The target is the ferrous iron transporter FeoA-like domain-containing protein from Lactobacillales.

Its sequence: MKLLELKLKEEAVIKKVAHPDEQMNQRLLDLGFYAGGRVKMVLISPKKDPKAYEVRGTVIAIRNDDAKYIEVEVEE

Our starting antibody Fv, numbered sequentially along its heavy (H:) and light (L:) chains: VH: QVQLVQSGAEVKKPGASVKVSCKASGYTFTGDYMNWVRQAPGQGLEWMGEISPSSGDTYYDEKFQGRVTMTRDTSISTAYMELSRLRSDDTAVYYCARDKFIVGSGPDYWGQGTTVTVSS VL: DIQMTQSPSFLSASVGDRVTITCRASQSISNFLAWYQQKPEKAPKRLIYKASTLQSGVPSRFSGSGSGTEFTLTISSLQPEDFATYYCQQVFSYPWTFGQGTKLEIK

Here is the predicted structure of the unmutated complex.
């Protein structure tokens, strides 16, 4: 599923980060968005864009335009 | 040094269109977002929309939807804002402004502004 | 849309005064607020982002506080170069709305 599809307070494991812009992809990796990393949905703005995620203990807000390239899996 | 250099002043008649350019330097153009903000004489700042130079995706304020088109040319690190069907109340200074990839900070570097005057 | 209301709209103060400008959001915006200074015929300059983080190169007499719906910009000791109009902007939800501005004049 896509990262931006998580519900508020839902936690997941990142499966794939494949931003088509190479430098943007590296920025996502540097912030902690990498395969095997944990992520949590912590803020959803009223228009559902942008959203904020907790990753590596830090809250990061990103636009859906960038978050749409991140795939996650919710663990049971 | 981050720099945003805009095209020169424009005088237009009602019903015409205007296209303002914003050339970026000193940072990776496709790594951040470009905002457009206008200011009518003696008035406050009015956010118009933003574009991702990477994807070309845009978000427009509803008040400009249907009249504004934001584009970019990544080969020359330049963003464009076109406003059509101009009216006298579109007379304003138009700014481009860089916003960071991470949301929540707002634009940090601004162009010098482009004065657009709409008069008969 | 989230509305941003600044108060006061106009402020007259003397050099050396402590000045406080407030900004209220119509709904919670967390700390996703920026403050800008604009001098006549100049582009705005960001002073503060994330409600309280001072932009590099901005004098330490400027500070910001608040979260949720109420935010303040404080100038601890007003200087002659601080004559300007000040704007807040929420950057929590599209569209990124500005407050109406506060014009600061010297007595």
């Amino acid at each position: 599923m896509k990262l931006l599809e998580l519900k508020l307070k839902e936690e997941a494991v990142i499966k794939k980060v494949a931003h088509p812009d190479e430098q943007m992809n590296q920025r996502l990796l540097d912030l902690g968005f990498y395969a095997g990393g944990r992520v949590k949905m912590v803020l959803i703005s009223p228009k559902k864009d942008p959203k904020a995620y907790e990753v590596r203990g830090t809250v990061i807000a990103i636009r859906n335009d960038d978050a749409k390239y991140i795939e996650v899996e919710v663990e049971e | 040094q981050v720099q945003l250099v805009q095209s020169g002043a424009e005088v237009k008649k009602p019903g015409a269109s205007v296209k303002v350019s914003c050339k970026a330097s000193g940072y990776t153009f496709t790594g951040d977002y470009m905002n457009w903000v206008r200011q009518a004489p003696g008035q406050g700042l009015e956010w118009m929309g933003e574009i991702s130079p990477s994807s070309g995706d845009t978000y427009y304020d509803e008040k400009f939807q249907g009249r504004v088109t934001m584009t970019r040319d990544t080969s020359i690190s330049t963003a464009y804002m076109e406003l059509s069907r101009l009216r006298s109340d579109d007379t304003a200074v138009y700014y481009c402004a860089r916003d960071k990839f991470i949301v929540g900070s707002g634009p940090d570097y601004w162009g010098q502004g482009t004065t657009v005057t709409v008069s008969s | 849309d989230i509305q941003m209301t600044q108060s006061p709209s106009f402020l007259s103060a003397s050099v050396g005064d402590r000045v406080t400008i407030t900004c209220r959001a119509s709904q919670s915006i967390s700390n996703f607020l920026a403050w800008y200074q604009q001098k006549p015929e100049k582009a705005p300059k960001r002073l503060i982002y994330k409600a309280s983080t001072l932009q590099s190169g901005v004098p330490s007499r400027f500070s910001g506080s608040g979260s949720g719906t109420e935010f303040t910009l404080t100038i601890s000791s007003l200087q002659p170069e601080d004559f300007a109009t000040y704007y807040c902007q929420q950057v929590f939800s599209y569209p990124w709305t500005f407050g109406q501005g506060t014009k600061l004049e010297i007595k």

Every structure and every effect on binding we discuss is a computed prediction, and none has been measured in a laboratory.

## Mutant 1

We begin with H:Tyr33→Ile and H:Val103→Phe, which are predicted to destabilize the complex severely. H:Tyr33, in CDR-H1, rests against the target's Arg63 and hydrogen-bonds to Asp65 and Asp66 (target residues carry no prefix). H:Val103, in CDR-H3, nestles among Pro50, Ala61, Ile62 and Arg63, with a backbone hydrogen bond to Ala61. The mutant cannot be placed reliably, so lost hydrogen bonds and crowding are only possible explanations.

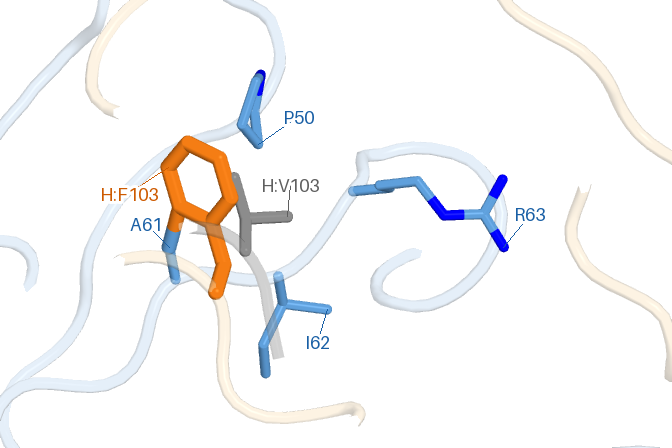
H:Val103→Phe beside Pro50, Ala61, Ile62 and Arg63, with the old side chain gray, the new one orange and target residues blue. Each close-up shows one of several predicted models, with close polar atoms joined by dashes; the text goes by what most predictions agree on, which may be fewer bonds.

## Mutant 2

With H:Thr30→His, predicted affinity is essentially unchanged. This CDR-H1 threonine only grazes Asp21 and Met24, whereas histidine leans on Gln23 and hydrogen-bonds to it. An added hydrogen bond need not pay off, then, and our starting design remains the parent sequence.

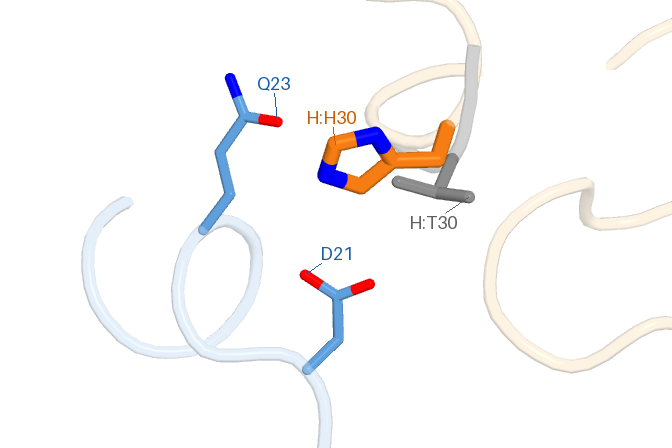
H:Thr30→His near the target's Asp21 and Gln23.

## Mutant 3

Next is H:Lys100→Asp, and predicted affinity increases. The CDR-H3 lysine offers just a backbone hydrogen bond to Arg63. Aspartate keeps it and adds a salt bridge to Arg27, on a target helix. Pairing opposite charges apparently outweighs the packing that H:Phe101 loses against Leu31 and Ile62. We carry this edit forward.

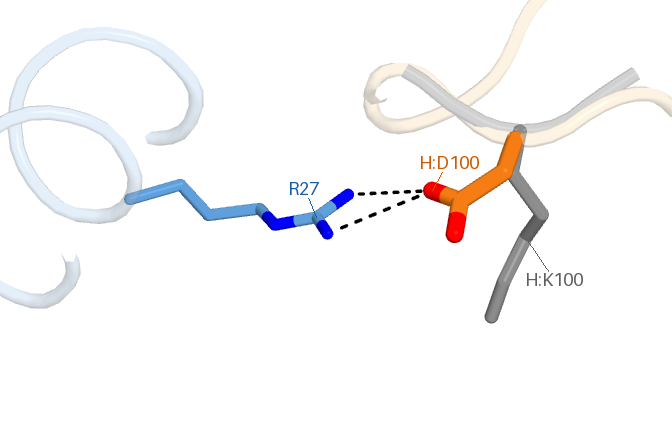
H:Lys100→Asp with the target's Arg27.

## Mutant 4

H:Val103→Ile and H:Pro107→Arg, both in CDR-H3, are predicted to stabilize the complex greatly. Isoleucine keeps valine's contacts, and its extra carbon may fill the site better. Proline has no lasting target contact, while arginine sits near Arg27, where we would expect repulsion.

Around them, H:Ile102 gains packing against Arg27, L:Phe32 reaches Leu43, and H:Thr30 hydrogen-bonds to Asp21, although H:Asp32 and H:Asp99 lose their salt bridges. We cannot credit either edit alone, and both enter the parent sequence.

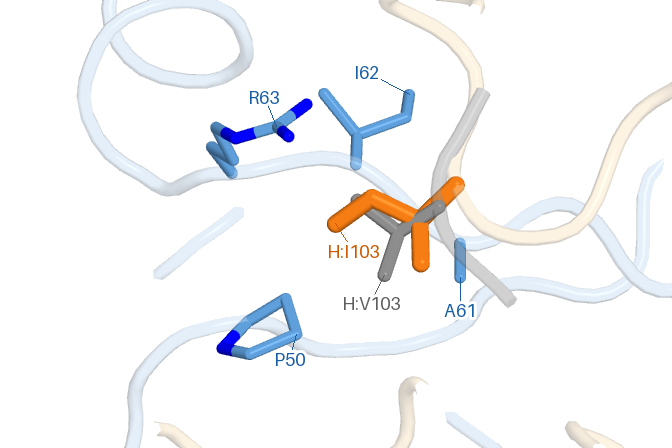
H:Val103→Ile among the target's Pro50, Ala61, Ile62 and Arg63.

## Mutant 5

Now take H:Tyr59→Trp with H:Asp100→Gln: predicted affinity decreases sharply. In CDR-H2, tryptophan trades tyrosine's hydrogen bond to Lys47 for contact with Asp65. Neutral glutamine gives up the Arg27 salt bridge and merely brushes Arg63. Either polar loss could matter, and we keep neither edit.

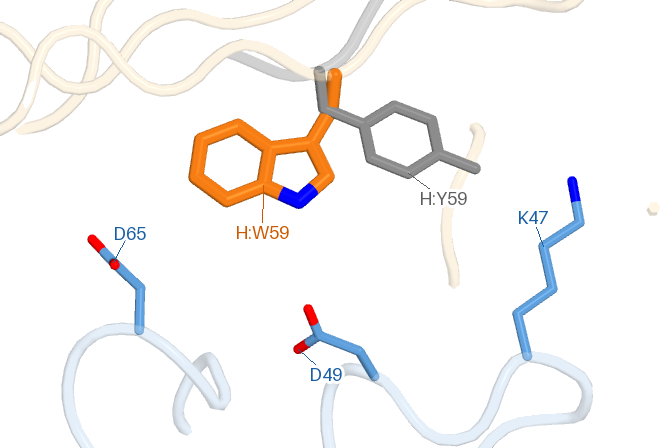
H:Tyr59→Trp with the target's Lys47, Asp49 and Asp65.

## Mutant 6

Combining H:Ile103→Arg with L:Phe32→Trp is predicted to destabilize the complex greatly. In the parent sequence, the isoleucine and the CDR-L1 phenylalanine both touch Ala61, and the ring also covers Leu43. A charge and a larger ring may fit this mostly nonpolar surface poorly, but we have no dependable structure of the mutant to check.

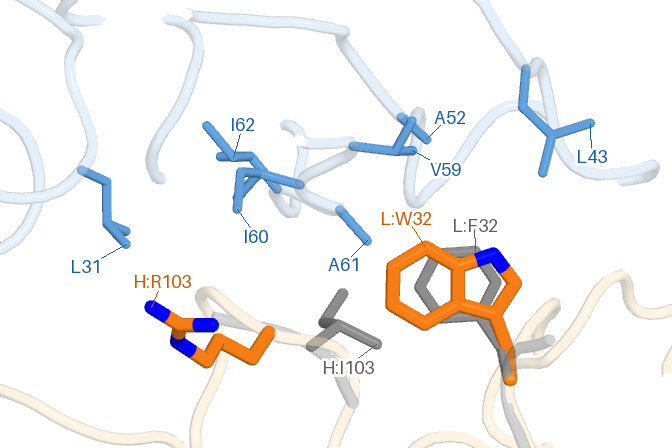
H:Ile103→Arg and L:Phe32→Trp amid target residues including Leu43, Val59, Ala61 and Ile62.

## Mutant 7

In CDR-L3 we have L:Phe92→Ala and L:Pro95→Ser, and predicted affinity decreases steeply. The phenylalanine lies across Leu43, Ser45 and Pro46, while alanine hardly reaches the target, and neighbouring L:Ser93 loses its contact with Pro46. Proline and serine both just skim Lys47. The missing ring is the likelier cause, though replacing proline could also loosen the loop.

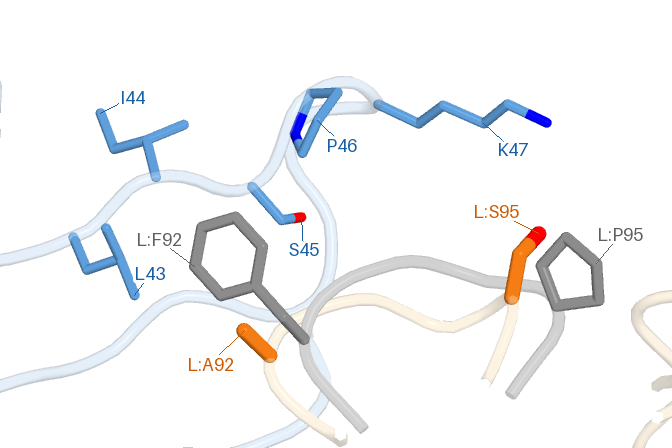
L:Phe92→Ala and L:Pro95→Ser along the target from Leu43 to Lys47.

## Mutant 8

On its own, H:Asp100→Tyr is predicted to destabilize the complex strongly. Tyrosine makes a backbone hydrogen bond to Arg63 but has no charge to offer Arg27. That arginine now pairs with H:Asp32 and loses contact with H:Ile102. A salt bridge from CDR-H1 seems a poor substitute for one from CDR-H3.

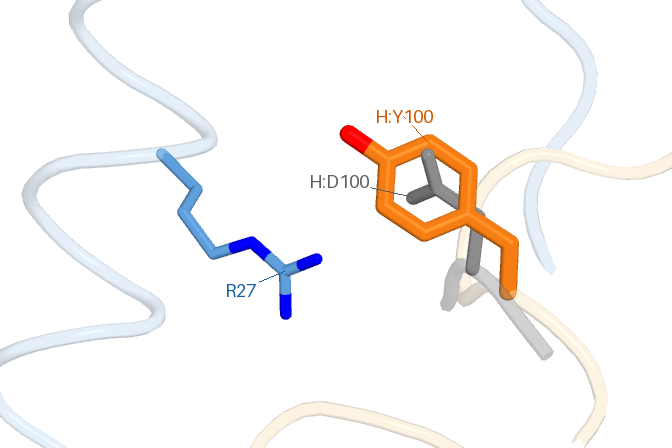
H:Asp100→Tyr with the target's Arg27.

## Mutant 9

For H:Asp100→Gly with H:Ile103→Pro, we see a large decrease in predicted affinity. Glycine cannot form the salt bridge to Arg27. Proline still touches Ala61 and Arg63 but lets go of Pro50 and Ile62. It also lacks an amide hydrogen, which may explain why the backbone bond to Ala61 disappears. Both edits could contribute.

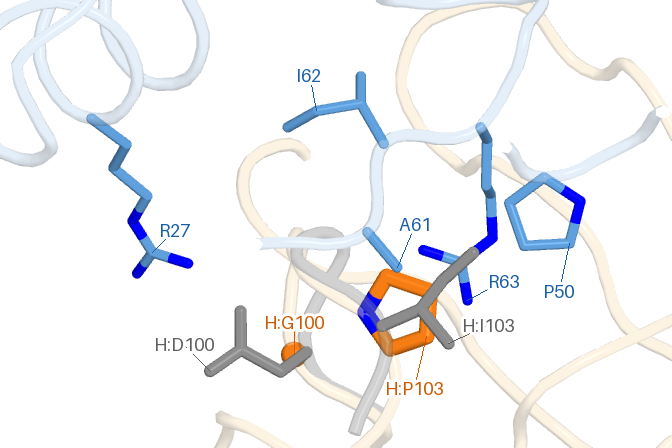
H:Asp100→Gly and H:Ile103→Pro with the target's Arg27, Pro50 and Ala61 to Arg63.

## Mutant 10

Predicted affinity decreases with the single edit L:Phe92→His. Histidine holds on to Leu43 but loses Ser45 and Pro46. Here we can isolate the position, and the result suggests that this stretch of the target prefers a broad hydrophobic ring to a smaller, polar one.

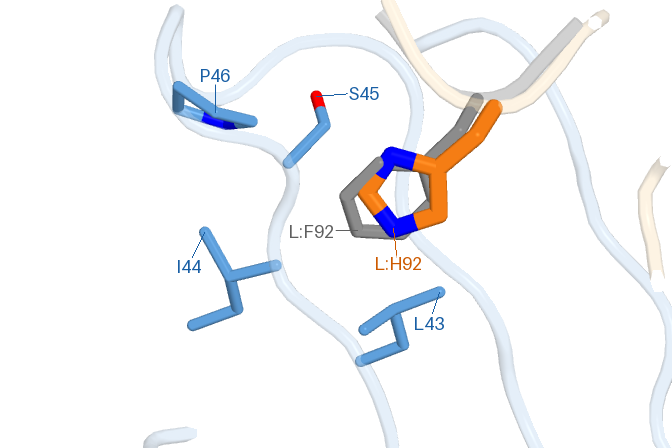
L:Phe92→His beside the target's Leu43, Ile44, Ser45 and Pro46.

## Mutant 11

Together, H:Asp57→Asn and H:Asp99→Ser are predicted to stabilize the complex. H:Asp57, in CDR-H2, puts a negative charge beside the target's Asp65. Asparagine has a similar shape, drops the charge and hydrogen-bonds to Asp65. In CDR-H3, H:Asp99 has no persistent contact by now, and serine only grazes Arg63. Relieved repulsion is a plausible explanation, though the edits are not tested apart. Both join the parent sequence.

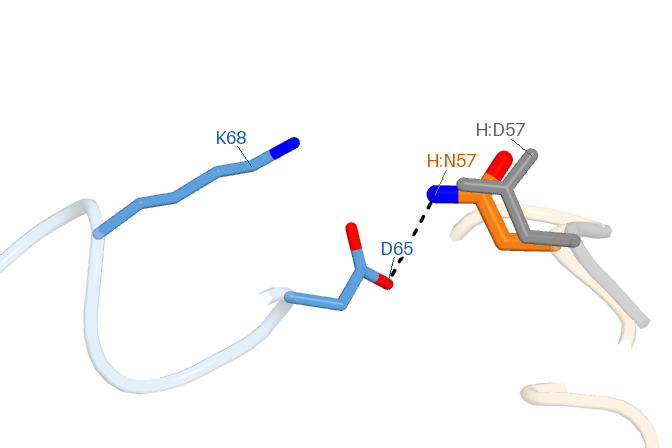
H:Asp57→Asn near the target's Asp65 and Lys68.

## Mutant 12

When H:Asp100→Gly comes with H:Ile103→Val, predicted affinity decreases. Valine reaches the same residues as isoleucine and preserves the backbone bond to Ala61. The clearer change is at Arg27, which loses both its salt bridge to H:Asp100 and its contact with H:Ile102, and pairs with H:Asp32 again.

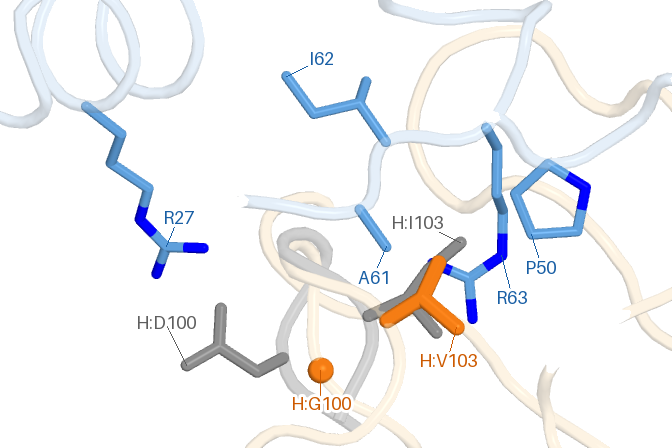
H:Asp100→Gly and H:Ile103→Val with the target's Arg27, Pro50 and Ala61 to Arg63.

## Mutant 13

The pair H:Tyr33→Phe and H:Ile103→Leu is predicted to destabilize the complex severely. Phenylalanine lacks the hydroxyl that tyrosine can offer Asp66. Leucine moves the side-chain branch outward, which may spoil the fit between Pro50 and Ile62. No trustworthy arrangement emerges for this mutant, so both ideas remain guesses.

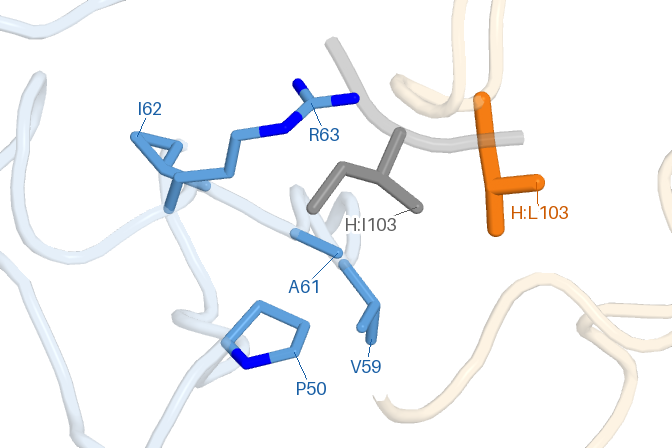
H:Ile103→Leu, laid onto the parent sequence's pose, beside the target's Pro50, Val59 and Ala61 to Arg63.

## Mutant 14

With H:Asp100→Glu and L:Phe32→Tyr, predicted affinity decreases. Glutamate keeps the negative charge yet makes only a backbone hydrogen bond to Arg63, so side-chain length may matter for the Arg27 salt bridge. Tyrosine retains Ala61 but loses Leu43. We cannot divide the cost between the two edits.

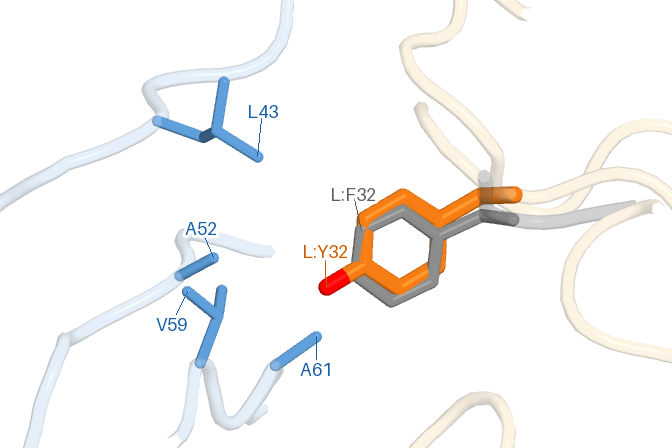
L:Phe32→Tyr with the target's Leu43, Ala52, Val59 and Ala61.

## Mutant 15

H:Tyr33→Trp and H:Ser54→Thr leave predicted affinity about where it was. Tryptophan preserves the Arg63 contact and the hydrogen bond to Asp66, while exchanging Met24 for packing against Asp65 and Asp66. In CDR-H2, threonine touches Pro20 where serine touches Asp21. Another aromatic hydrogen-bond donor thus seems tolerated at H:33, but the parent sequence stays.

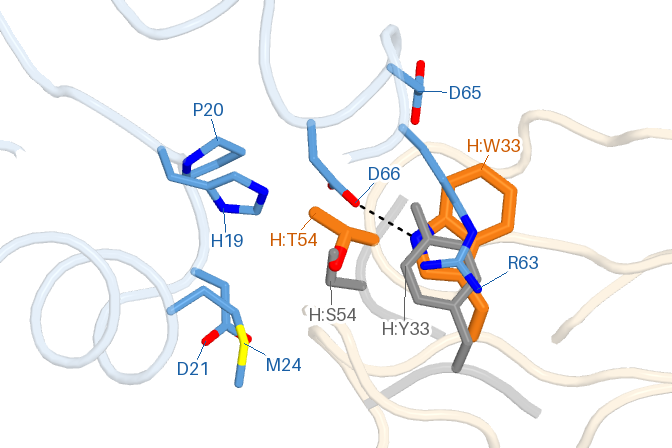
H:Tyr33→Trp and H:Ser54→Thr with target residues including Pro20, Asp21, Met24, Arg63 and Asp66.

## Mutant 16

H:Asp100→Gly, now alone, is predicted to destabilize the complex greatly. Once more Arg27 loses its CDR-H3 salt bridge and its contact with H:Ile102, and turns to H:Gly31 and H:Asp32. Notice that the same edit costs less alongside valine at H:103. The contacts do not explain that difference, but it cautions us against assuming that isoleucine always beats valine.

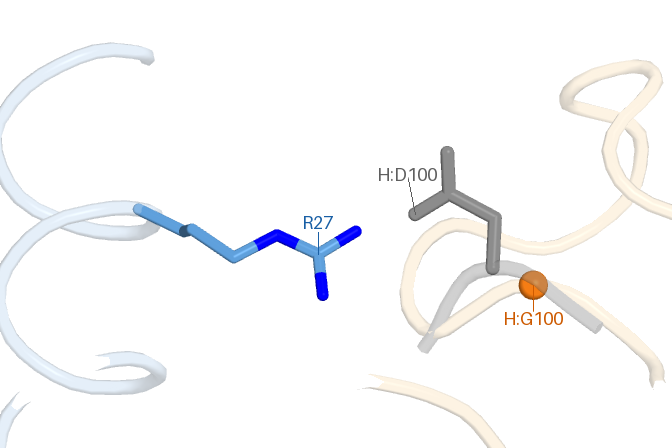
H:Asp100→Gly with the target's Arg27.

## Mutant 17

H:Asn57→Asp and H:Asp100→Lys restore two starting residues, and predicted affinity decreases sharply. Aspartate faces Asp65 again, without asparagine's hydrogen bond, and lysine brings a positive charge close to Arg27. At both sites like charges replace an attractive contact, which probably accounts for the result. Neither edit is kept.

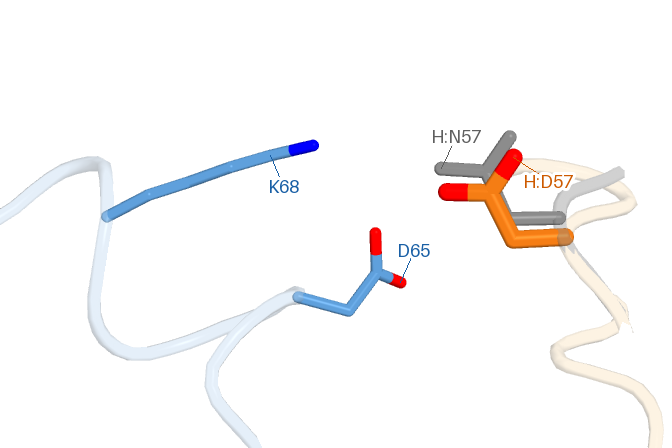
H:Asn57→Asp near the target's Asp65 and Lys68.

## What the predictions favor

Our best design is mutant 11, with a predicted affinity far above that of the start. It carries H:Asp57→Asn, H:Asp99→Ser, H:Lys100→Asp, H:Val103→Ile and H:Pro107→Arg.

Its sequence: VH: QVQLVQSGAEVKKPGASVKVSCKASGYTFTGDYMNWVRQAPGQGLEWMGEISPSSGNTYYDEKFQGRVTMTRDTSISTAYMELSRLRSDDTAVYYCARSDFIIGSGRDYWGQGTTVTVSS VL: DIQMTQSPSFLSASVGDRVTITCRASQSISNFLAWYQQKPEKAPKRLIYKASTLQSGVPSRFSGSGSGTEFTLTISSLQPEDFATYYCQQVFSYPWTFGQGTKLEIK

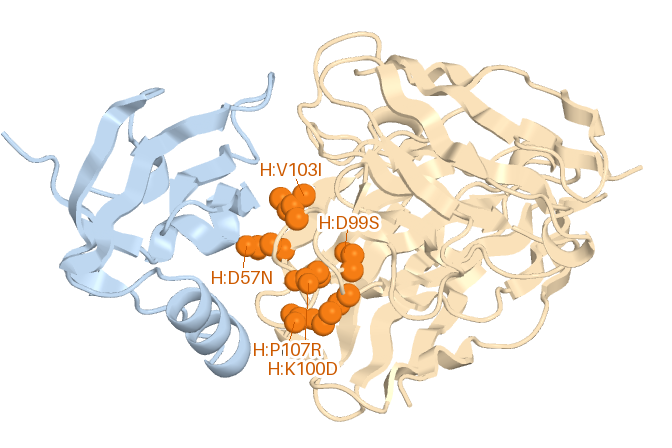
The whole final complex, with the target pale blue, the binder pale orange and side chains that differ from the start as orange spheres.

So what does this target want? The predictions favor a hydrophobic CDR-H3 core, with H:Phe101 and H:Ile102 against the helix bearing Arg27. At H:103 they favor isoleucine or valine, whose backbone bonds to Ala61. The clearest preference is for aspartate at H:100, the only residue tried there that forms a salt bridge with Arg27.

Around that core, they favor an aromatic hydrogen-bond donor at H:33 for Asp66 and, on evidence from paired edits, neutral asparagine at H:57 beside Asp65. Phenylalanine suits L:92, and probably L:32, over Leu43. H:Glu50 and L:Tyr94 hold Arg63 in the modelled complex, though neither is varied.

The predictions argue against like charges at H:57 and H:100, and against a smaller or more polar residue at L:92. Aromatic, charged or differently branched side chains at H:103 look risky, as does proline, although each appears only alongside another edit.